Side-chain replacements in a minibinder against a peptidoglycan binding-like domain

The starting design was a helical minibinder of 70 residues, set against a peptidoglycan binding-like domain-containing protein from Micromonosporaceae.

Target sequence: MFRRLLRLGLTALLTVTTVGGAVAISSPAQAALPHCNGAGVYTSTWSGARGATAWIPAYVSSTINFNCLLIRGDHSSGVGELQRTLTGIYSRYLGPNGVDNDFGGYTQSALRSVQADIGISADGEYGPQTRDNLCWRWTGSDNSCIWLNNNH

Starting binder sequence: DKELFKLIEENEPAARDDPEALKIIAEYQSDLKEVNATAGGATLERELKKVPKKAKKKFKKWLKKYNAQQ

The two are predicted to dock like this:
Amino acid sequence: MFRRLLRLGLTALLTVTTVGGAVAISSPAQAALPHCNGAGVYTSTWSGARGATAWIPAYVSSTINFNCLLIRGDHSSGVGELQRTLTGIYSRYLGPNGVDNDFGGYTQSALRSVQADIGISADGEYGPQTRDNLCWRWTGSDNSCIWLNNNH
Amino acid sequence: DKELFKLIEENEPAARDDPEALKIIAEYQSDLKEVNATAGGATLERELKKVPKKAKKKFKKWLKKYNAQQ
Repeated sequence: MFRRLLRLGLTALLTVTTVGGAVAISSPAQAALPHCNGAGVYTSTWSGARGATAWIPAYVSSTINFNCLLIRGDHSSGVGELQRTLTGIYSRYLGPNGVDNDFGGYTQSALRSVQADIGISADGEYGPQTRDNLCWRWTGSDNSCIWLNNNH
Repeated sequence: DKELFKLIEENEPAARDDPEALKIIAEYQSDLKEVNATAGGATLERELKKVPKKAKKKFKKWLKKYNAQQ
């Protein structure tokens, strides 16, 4: 009779069908991003430093995914990479424990402060927008930094 | 691969700014991306095993050389 309440992934060609919160989305878009659990080596496409590398937060599984989130309450070496950037490049105080892999109140406040200074949404949460707008330490340098691409 | 990720993490201070180690890691990440973009089915399964195995061998060889120089 009815094919009701099927949730579909999004496709470019399909509309959302919903009943009371059931959503039929068949577009390939919008899975929730995973939380970063580690770090990886990003090779920059920024015109100012083509081919330079930086360590940045990543979700490490059977692949390496740099589209990942860090928020208050997270604990990982991905938080540690964010913290190194906040204090090493942007000179923010991270509290008495410094780089501790724990996304606490000091890290949230430091991130929010940097986001405001660089002119993006200052929500204190790390994601792809913040990733692309932070300047990350150039591997092998003391304190030179690079952008990951030209979208900053 | 959990085992390769763990090996890199355990040796991160040594590898973090070493040009040879960084090249090994970047090549691994690039090979993994290529396999996921182009392979399917049983071929994908085989290649997803081979790529980390190759990278782990290279990383262990680099680590032996690094340790011998310390």

All structures and binding effects described here were predicted by computation, not measured.

The binder met the target with its first two helices and the loop between them. In helix 1, Phe5 lay against target Gly38 and Val60, Glu9 hydrogen-bonded to target Ser77, and Glu12 sat near the like-charged target Glu81. Binder Arg16 formed a salt bridge with Glu81 and touched Trp55, also making a backbone hydrogen bond there. In the loop, Asp17 paired with target Arg137. From helix 2, Leu22 and Ile25 covered the target's strand residues Val41 and Trp55, Gln29 hydrogen-bonded to the Val41 backbone, and Leu32 rested on target Thr63.

1. Due to P52V, the predicted interaction was reinforced. Position 52 lay in binder helix 3, where neither proline nor valine kept a steady contact with the target. The pose shifted, so the benefit may have been indirect, perhaps from restoring a backbone NH to the helix, but the contacts did not explain it. Val52 was carried forward.

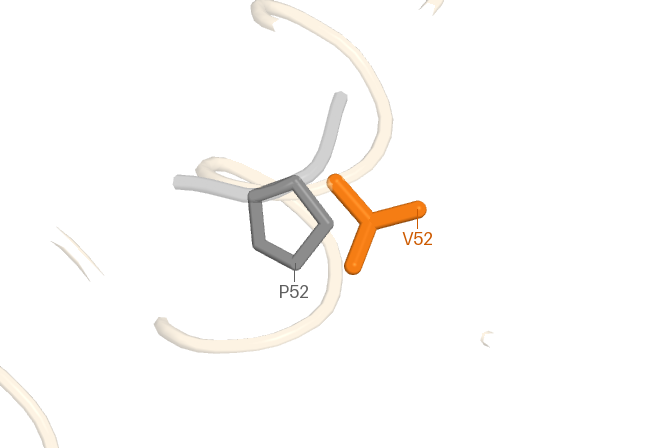
P52V, with the old side chain in gray and the new one in orange; target residues, blue in these close-ups, are too distant to appear here. These views use one predicted model apiece and draw its polar contacts as dashes; only those that persist from model to model count as bonds in the text.

2. I25N was noted as probably a much worse binder. Ile25, in helix 2, had nestled against target Val41 and Trp55, and with asparagine the binder could not be placed reliably. A polar amide was presumably a poor cover for this hydrophobic patch. Ile25 stayed.

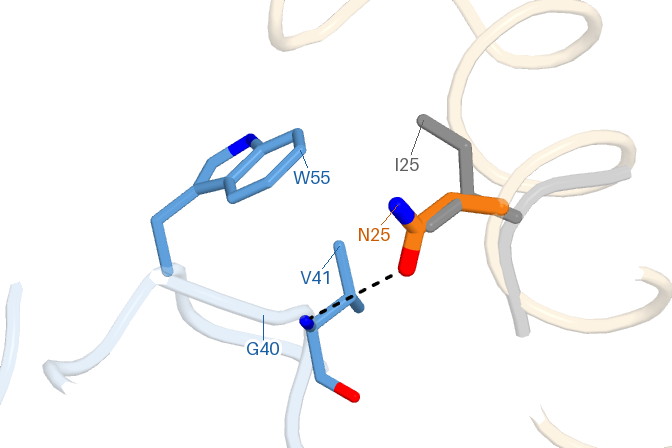
I25N beside target Gly40, Val41 and Trp55.

3. Of the running best and the L32K variant, the better predicted binder was the running best. Leu32 in helix 2 had rested on target Thr63, whereas lysine lay against Ser62 and hydrogen-bonded to the Ser61 backbone. Elsewhere, binder Phe5 lost target Gly38 and binder Glu9 lost its bond to Ser77. The new polar contact apparently did not repay these losses, and Leu32 was kept.

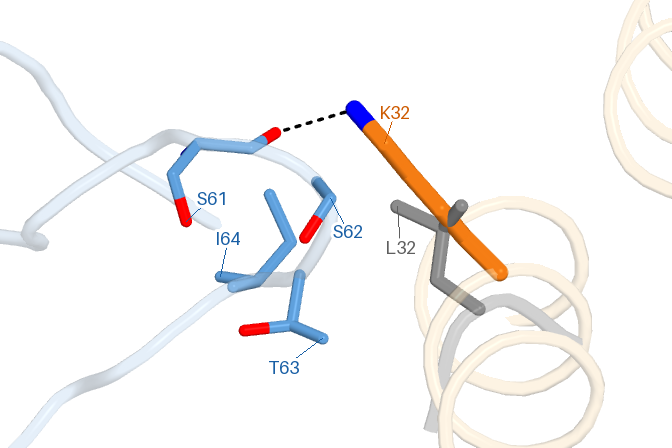
L32K with target Ser61, Ser62, Thr63 and Ile64.

4. With R16F, the modelled hold on the target loosened sharply. Arg16 in helix 1 had touched target Trp55 and Arg84 and formed a salt bridge with Glu81, despite the nearby positive charges of Arg84 and Arg137. The variant gave no dependable binding arrangement. Phenylalanine could in principle sit against a tryptophan, but it could not pair with Glu81, which may have mattered more.

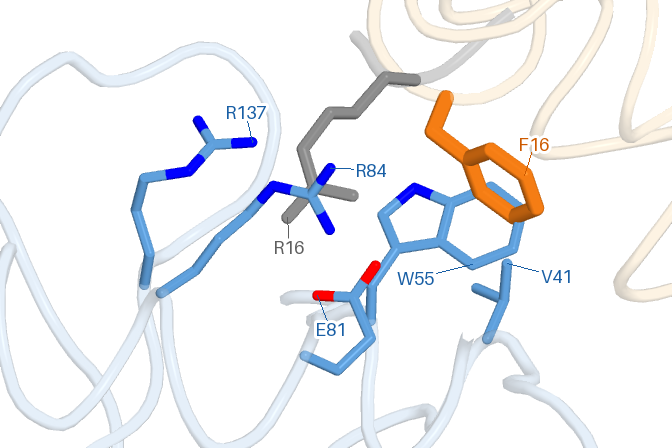
R16F laid onto the earlier design's pose, with target Trp55, Glu81, Arg84 and Arg137.

5. Due to L22F, the computed interaction was severely undermined. Leu22 in helix 2 had fitted among target Val41, Trp55 and Thr139, and with phenylalanine the placement of the binder became uncertain. Both side chains are hydrophobic, so the larger, flatter ring probably did not suit the space. Leu22 remained.

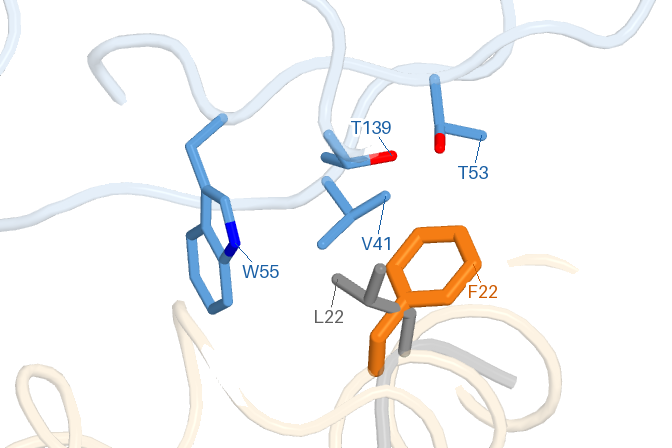
L22F among target Val41, Thr53, Trp55 and Thr139.

6. The entry for I8R read: probably a far worse binder. Ile8 in helix 1 had only grazed target Trp55. Arginine brushed Ala39, Trp55, Ser77 and Glu81 without forming a salt bridge, while the pose shifted and binder Leu32 picked up target Ile64. A long, charged side chain with no firm partner may have displaced the helix, although such light contacts left the size of the loss unexplained.

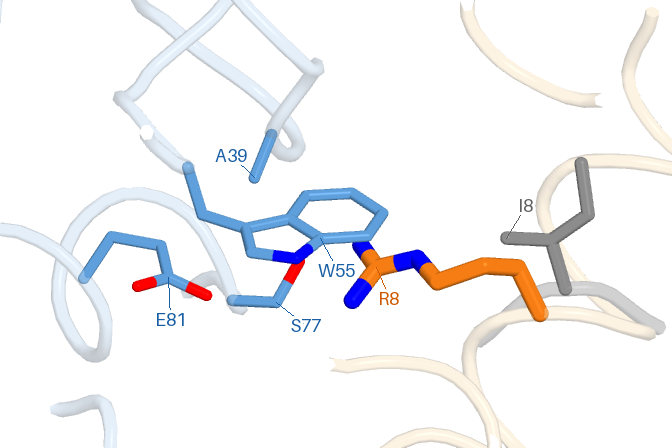
I8R near target Ala39, Trp55, Ser77 and Glu81.

7. Between the R16Y variant and the running best, the prediction favored the running best by a wide margin. No trustworthy complex emerged. Tyrosine offered a hydrogen-bonding hydroxyl that phenylalanine lacked, but still no positive charge, consistent with a need for the salt bridge from binder Arg16 to target Glu81.

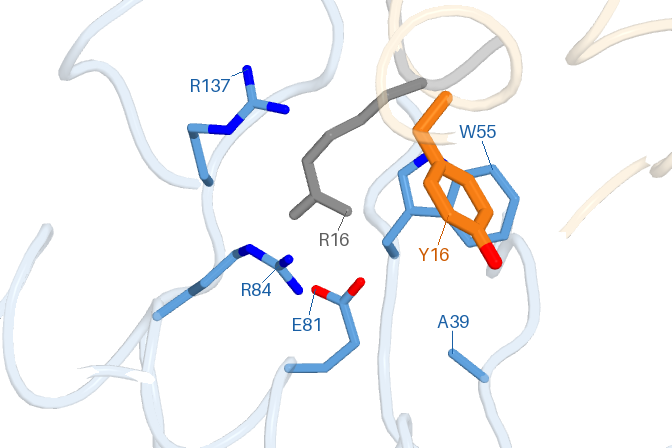
R16Y superimposed on the earlier design's pose, with target Ala39, Trp55, Glu81, Arg84 and Arg137.

8. With D17H, the binder's predicted grip slackened greatly. Asp17, in the loop, had formed a salt bridge with target Arg137 and lain against Gly140, hydrogen-bonding to its backbone. Histidine bonded instead to the backbone of target Thr139 and to Asp142. Binder Phe5 lost Gly38, Glu9 lost Ser77, and Arg16 moved away from the like-charged Arg137. The new hydrogen bonds seemed a poor exchange for the charge pair and the helix 1 contacts, and Asp17 stayed.

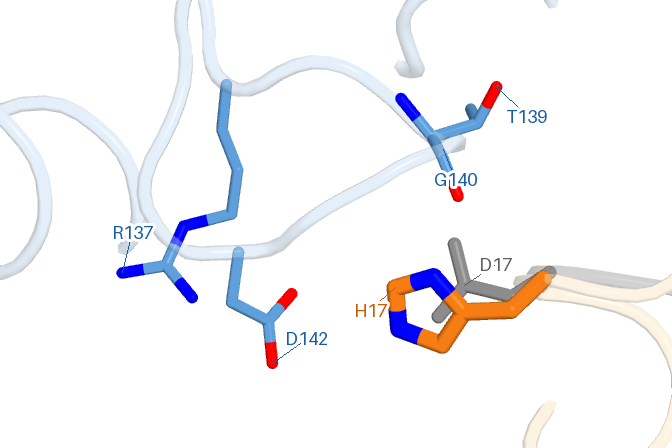
D17H with target Arg137, Thr139, Gly140 and Asp142.

9. E9T left the modelled interaction much weaker. Glu9 in helix 1 had hydrogen-bonded to Ser77, on a helix of the target, whereas threonine made no lasting contact. Threonine can form hydrogen bonds, but it was probably too short to span this gap.

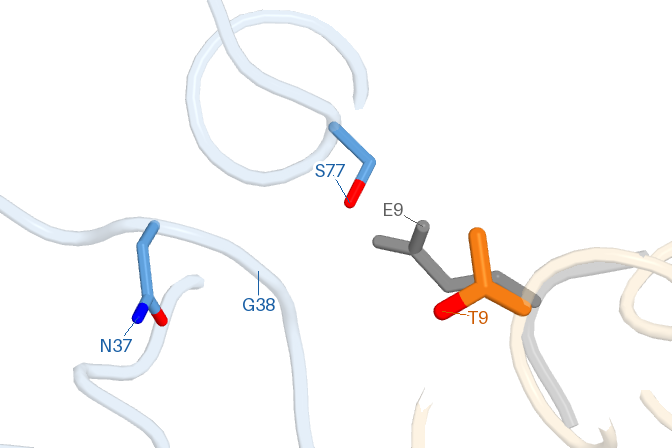
E9T near target Asn37, Gly38 and Ser77.

10. D17E was logged as probably a far poorer binder. Glutamate kept the negative charge, yet the binder found no reliable position. Asp17 had engaged both target Arg137 and the Gly140 backbone, and an extra methylene may have carried the carboxylate past the point where it could do both. Taken with D17H, this suggested that length mattered as well as charge.

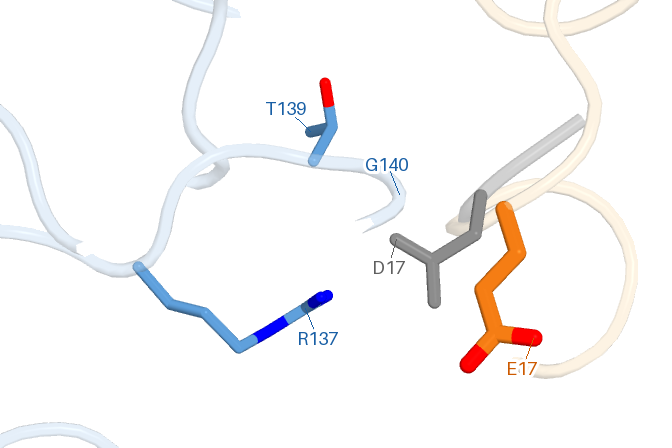
D17E laid onto the earlier design's pose, beside target Arg137, Thr139 and Gly140.

11. Of the E9L variant and the running best, the running best was expected to bind far better. The variant could not be seated on the target with any certainty. Leucine generally suits a helix, but its side chain has no polar atom to take over the hydrogen bond from Glu9 to target Ser77, a likely reason for the loss.

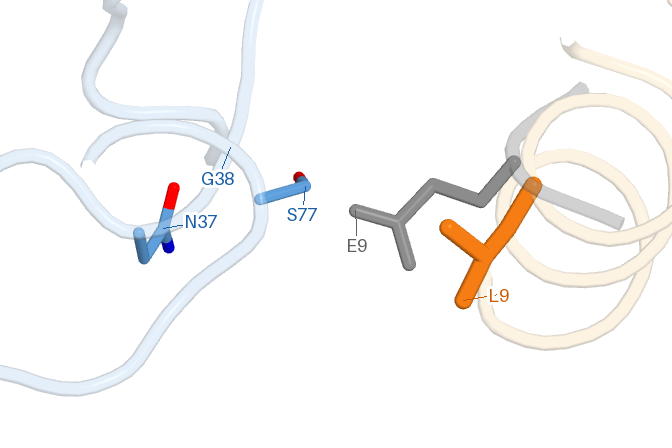
E9L overlaid on the earlier design's pose, near target Asn37, Gly38 and Ser77.

12. With R16T, the computed hold on the target loosened greatly, and no dependable complex was obtained. Threonine was small where the aromatic replacements had been bulky, so crowding alone could hardly account for the results at this position. All of them lacked the long, positively charged side chain that had reached target Glu81. Arg16 was retained.

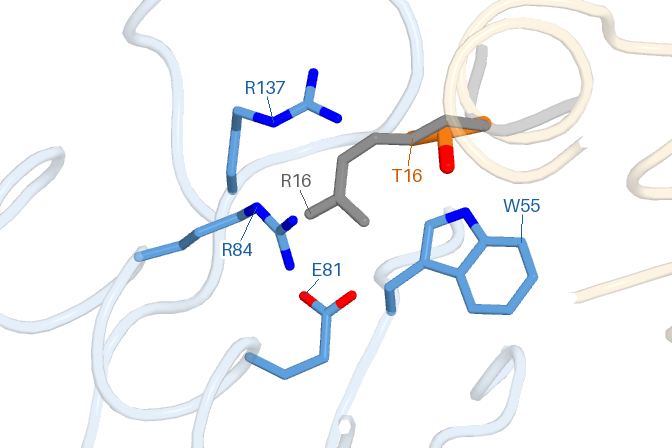
R16T placed on the earlier design's pose, with target Trp55, Glu81, Arg84 and Arg137.

13. Due to E9S, the predicted interaction was heavily undermined. How the variant sat on the target was unresolved. Like threonine, serine offered a hydroxyl close to the backbone, which presumably could not stand in for the carboxylate that Glu9 extended to target Ser77.

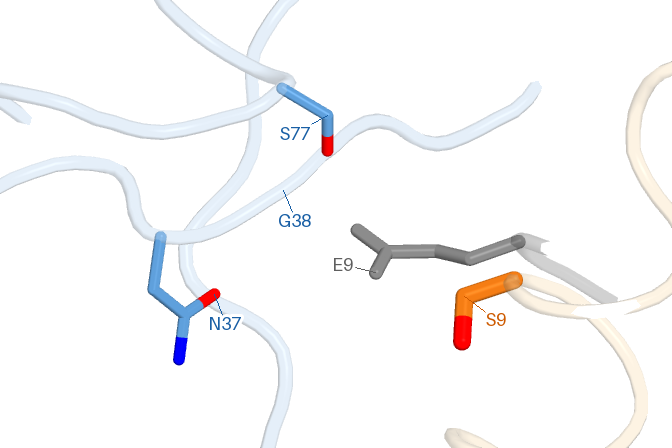
E9S with target Asn37, Gly38 and Ser77.

14. The note on F5P read: probably a better binder. Phe5 had touched target Gly38 and Val60, and proline kept only Val60, while binder Glu12 gained a contact with target Trp55. Proline is often tolerated near the start of a helix, and removing the bulky phenyl ring may have let helix 1 settle against Trp55. This variant, with Pro5 and Val52, became the running best.

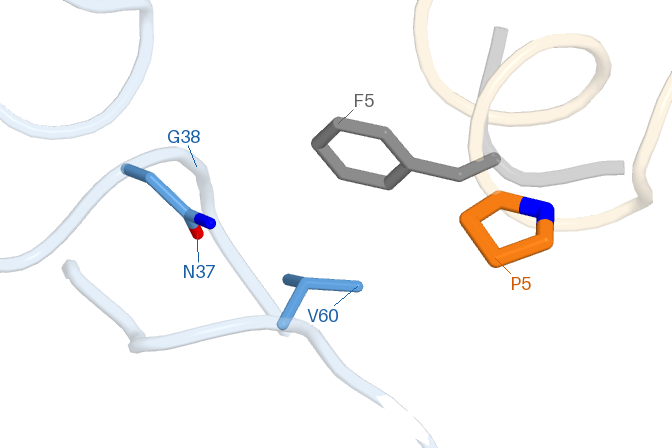
F5P beside target Asn37, Gly38 and Val60.

15. Of the running best and the E12R variant, the better predicted binder was the variant. Glu12 in helix 1 had touched target Trp55 but sat close to the negative Glu81. Arginine kept the Trp55 contact and added a hydrogen bond to target Ser77, and binder Arg16 no longer lay close to target Arg137. Relief of like-charge repulsion and the new bond probably both helped, though no salt bridge from Arg12 to Glu81 was seen. Arg12 was carried forward with Pro5 and Val52.

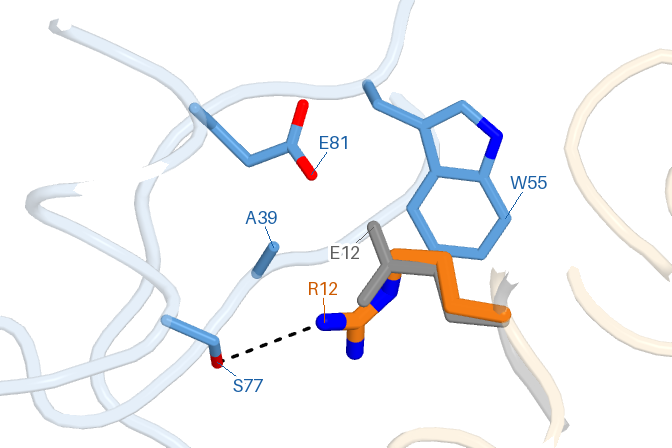
E12R with target Ala39, Trp55, Ser77 and Glu81.

16. With E9N, the expected hold on the target was much looser. In the running best, Glu9 both hydrogen-bonded to target Ser77 and rested against it, but the variant had no well-defined placement. Asparagine is shorter and neutral, and having Arg12 available to bond to Ser77 did not compensate. Every replacement of Glu9 had given up both reach and charge, so the two could not be separated.

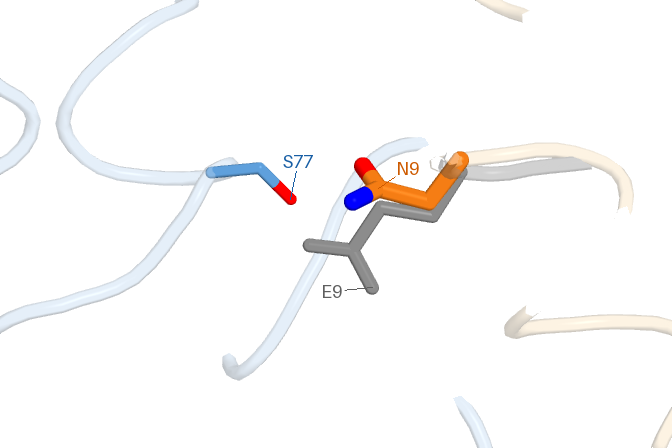
E9N laid onto the earlier design's pose, next to target Ser77.

17. Due to I25L, the modelled interaction was greatly weakened, and the binder's position became unreliable. Leucine matched isoleucine in size and hydrophobicity but branched one carbon farther from the backbone. Since asparagine also lacks the beta branch, the fit against target Val41 and Trp55 appeared to depend on the shape of isoleucine. Ile25 was kept.

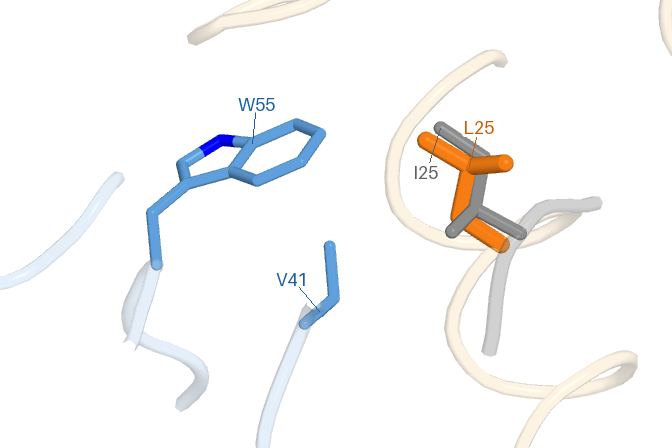
I25L beside target Val41 and Trp55.

The best design overall was variant 15, carrying F5P/E12R/P52V. It was predicted to bind far better than the starting design, and its interface was modelled with confidence.

Final binder sequence: DKELPKLIEENRPAARDDPEALKIIAEYQSDLKEVNATAGGATLERELKKVVKKAKKKFKKWLKKYNAQQ

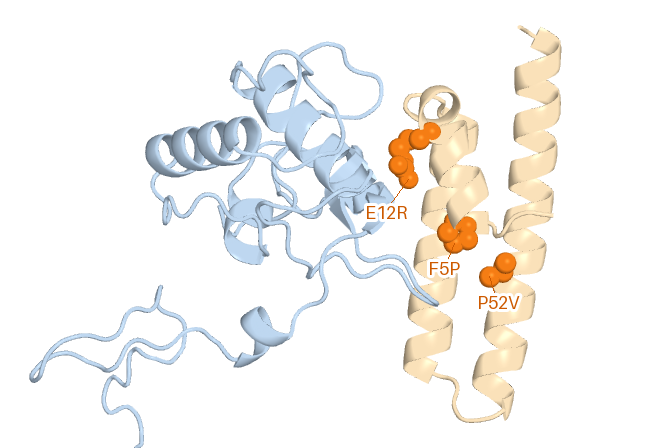
The whole final complex, with the target in pale blue, the binder in pale orange and the side chains changed by F5P/E12R/P52V as orange spheres.

For this target, the predictions favored a closely fitted hydrophobic center with precisely placed charges around it. The patch formed by target Val41 and Trp55 was best covered by binder Leu22 and Ile25. Around it, the favored side chains were glutamate at 9 for target Ser77, arginine at 16 for Glu81, and the short aspartate at 17 for Arg137 and the Gly140 backbone. Arginine was preferred to glutamate at 12, beside Trp55 and Ser77, as were proline at 5 against Val60 and leucine at 32 against Thr63. Valine at 52 helped without a steady contact, and the bond from Gln29 to the Val41 backbone persisted but was never tested.

The predictions argued against an aromatic ring at 22, a polar side chain at 25, neutral residues at 9 and 16, histidine at 17, and a positive charge at 8 or 32. They also warned against assuming that similar residues were interchangeable here, since even D17E and I25L brought large predicted losses.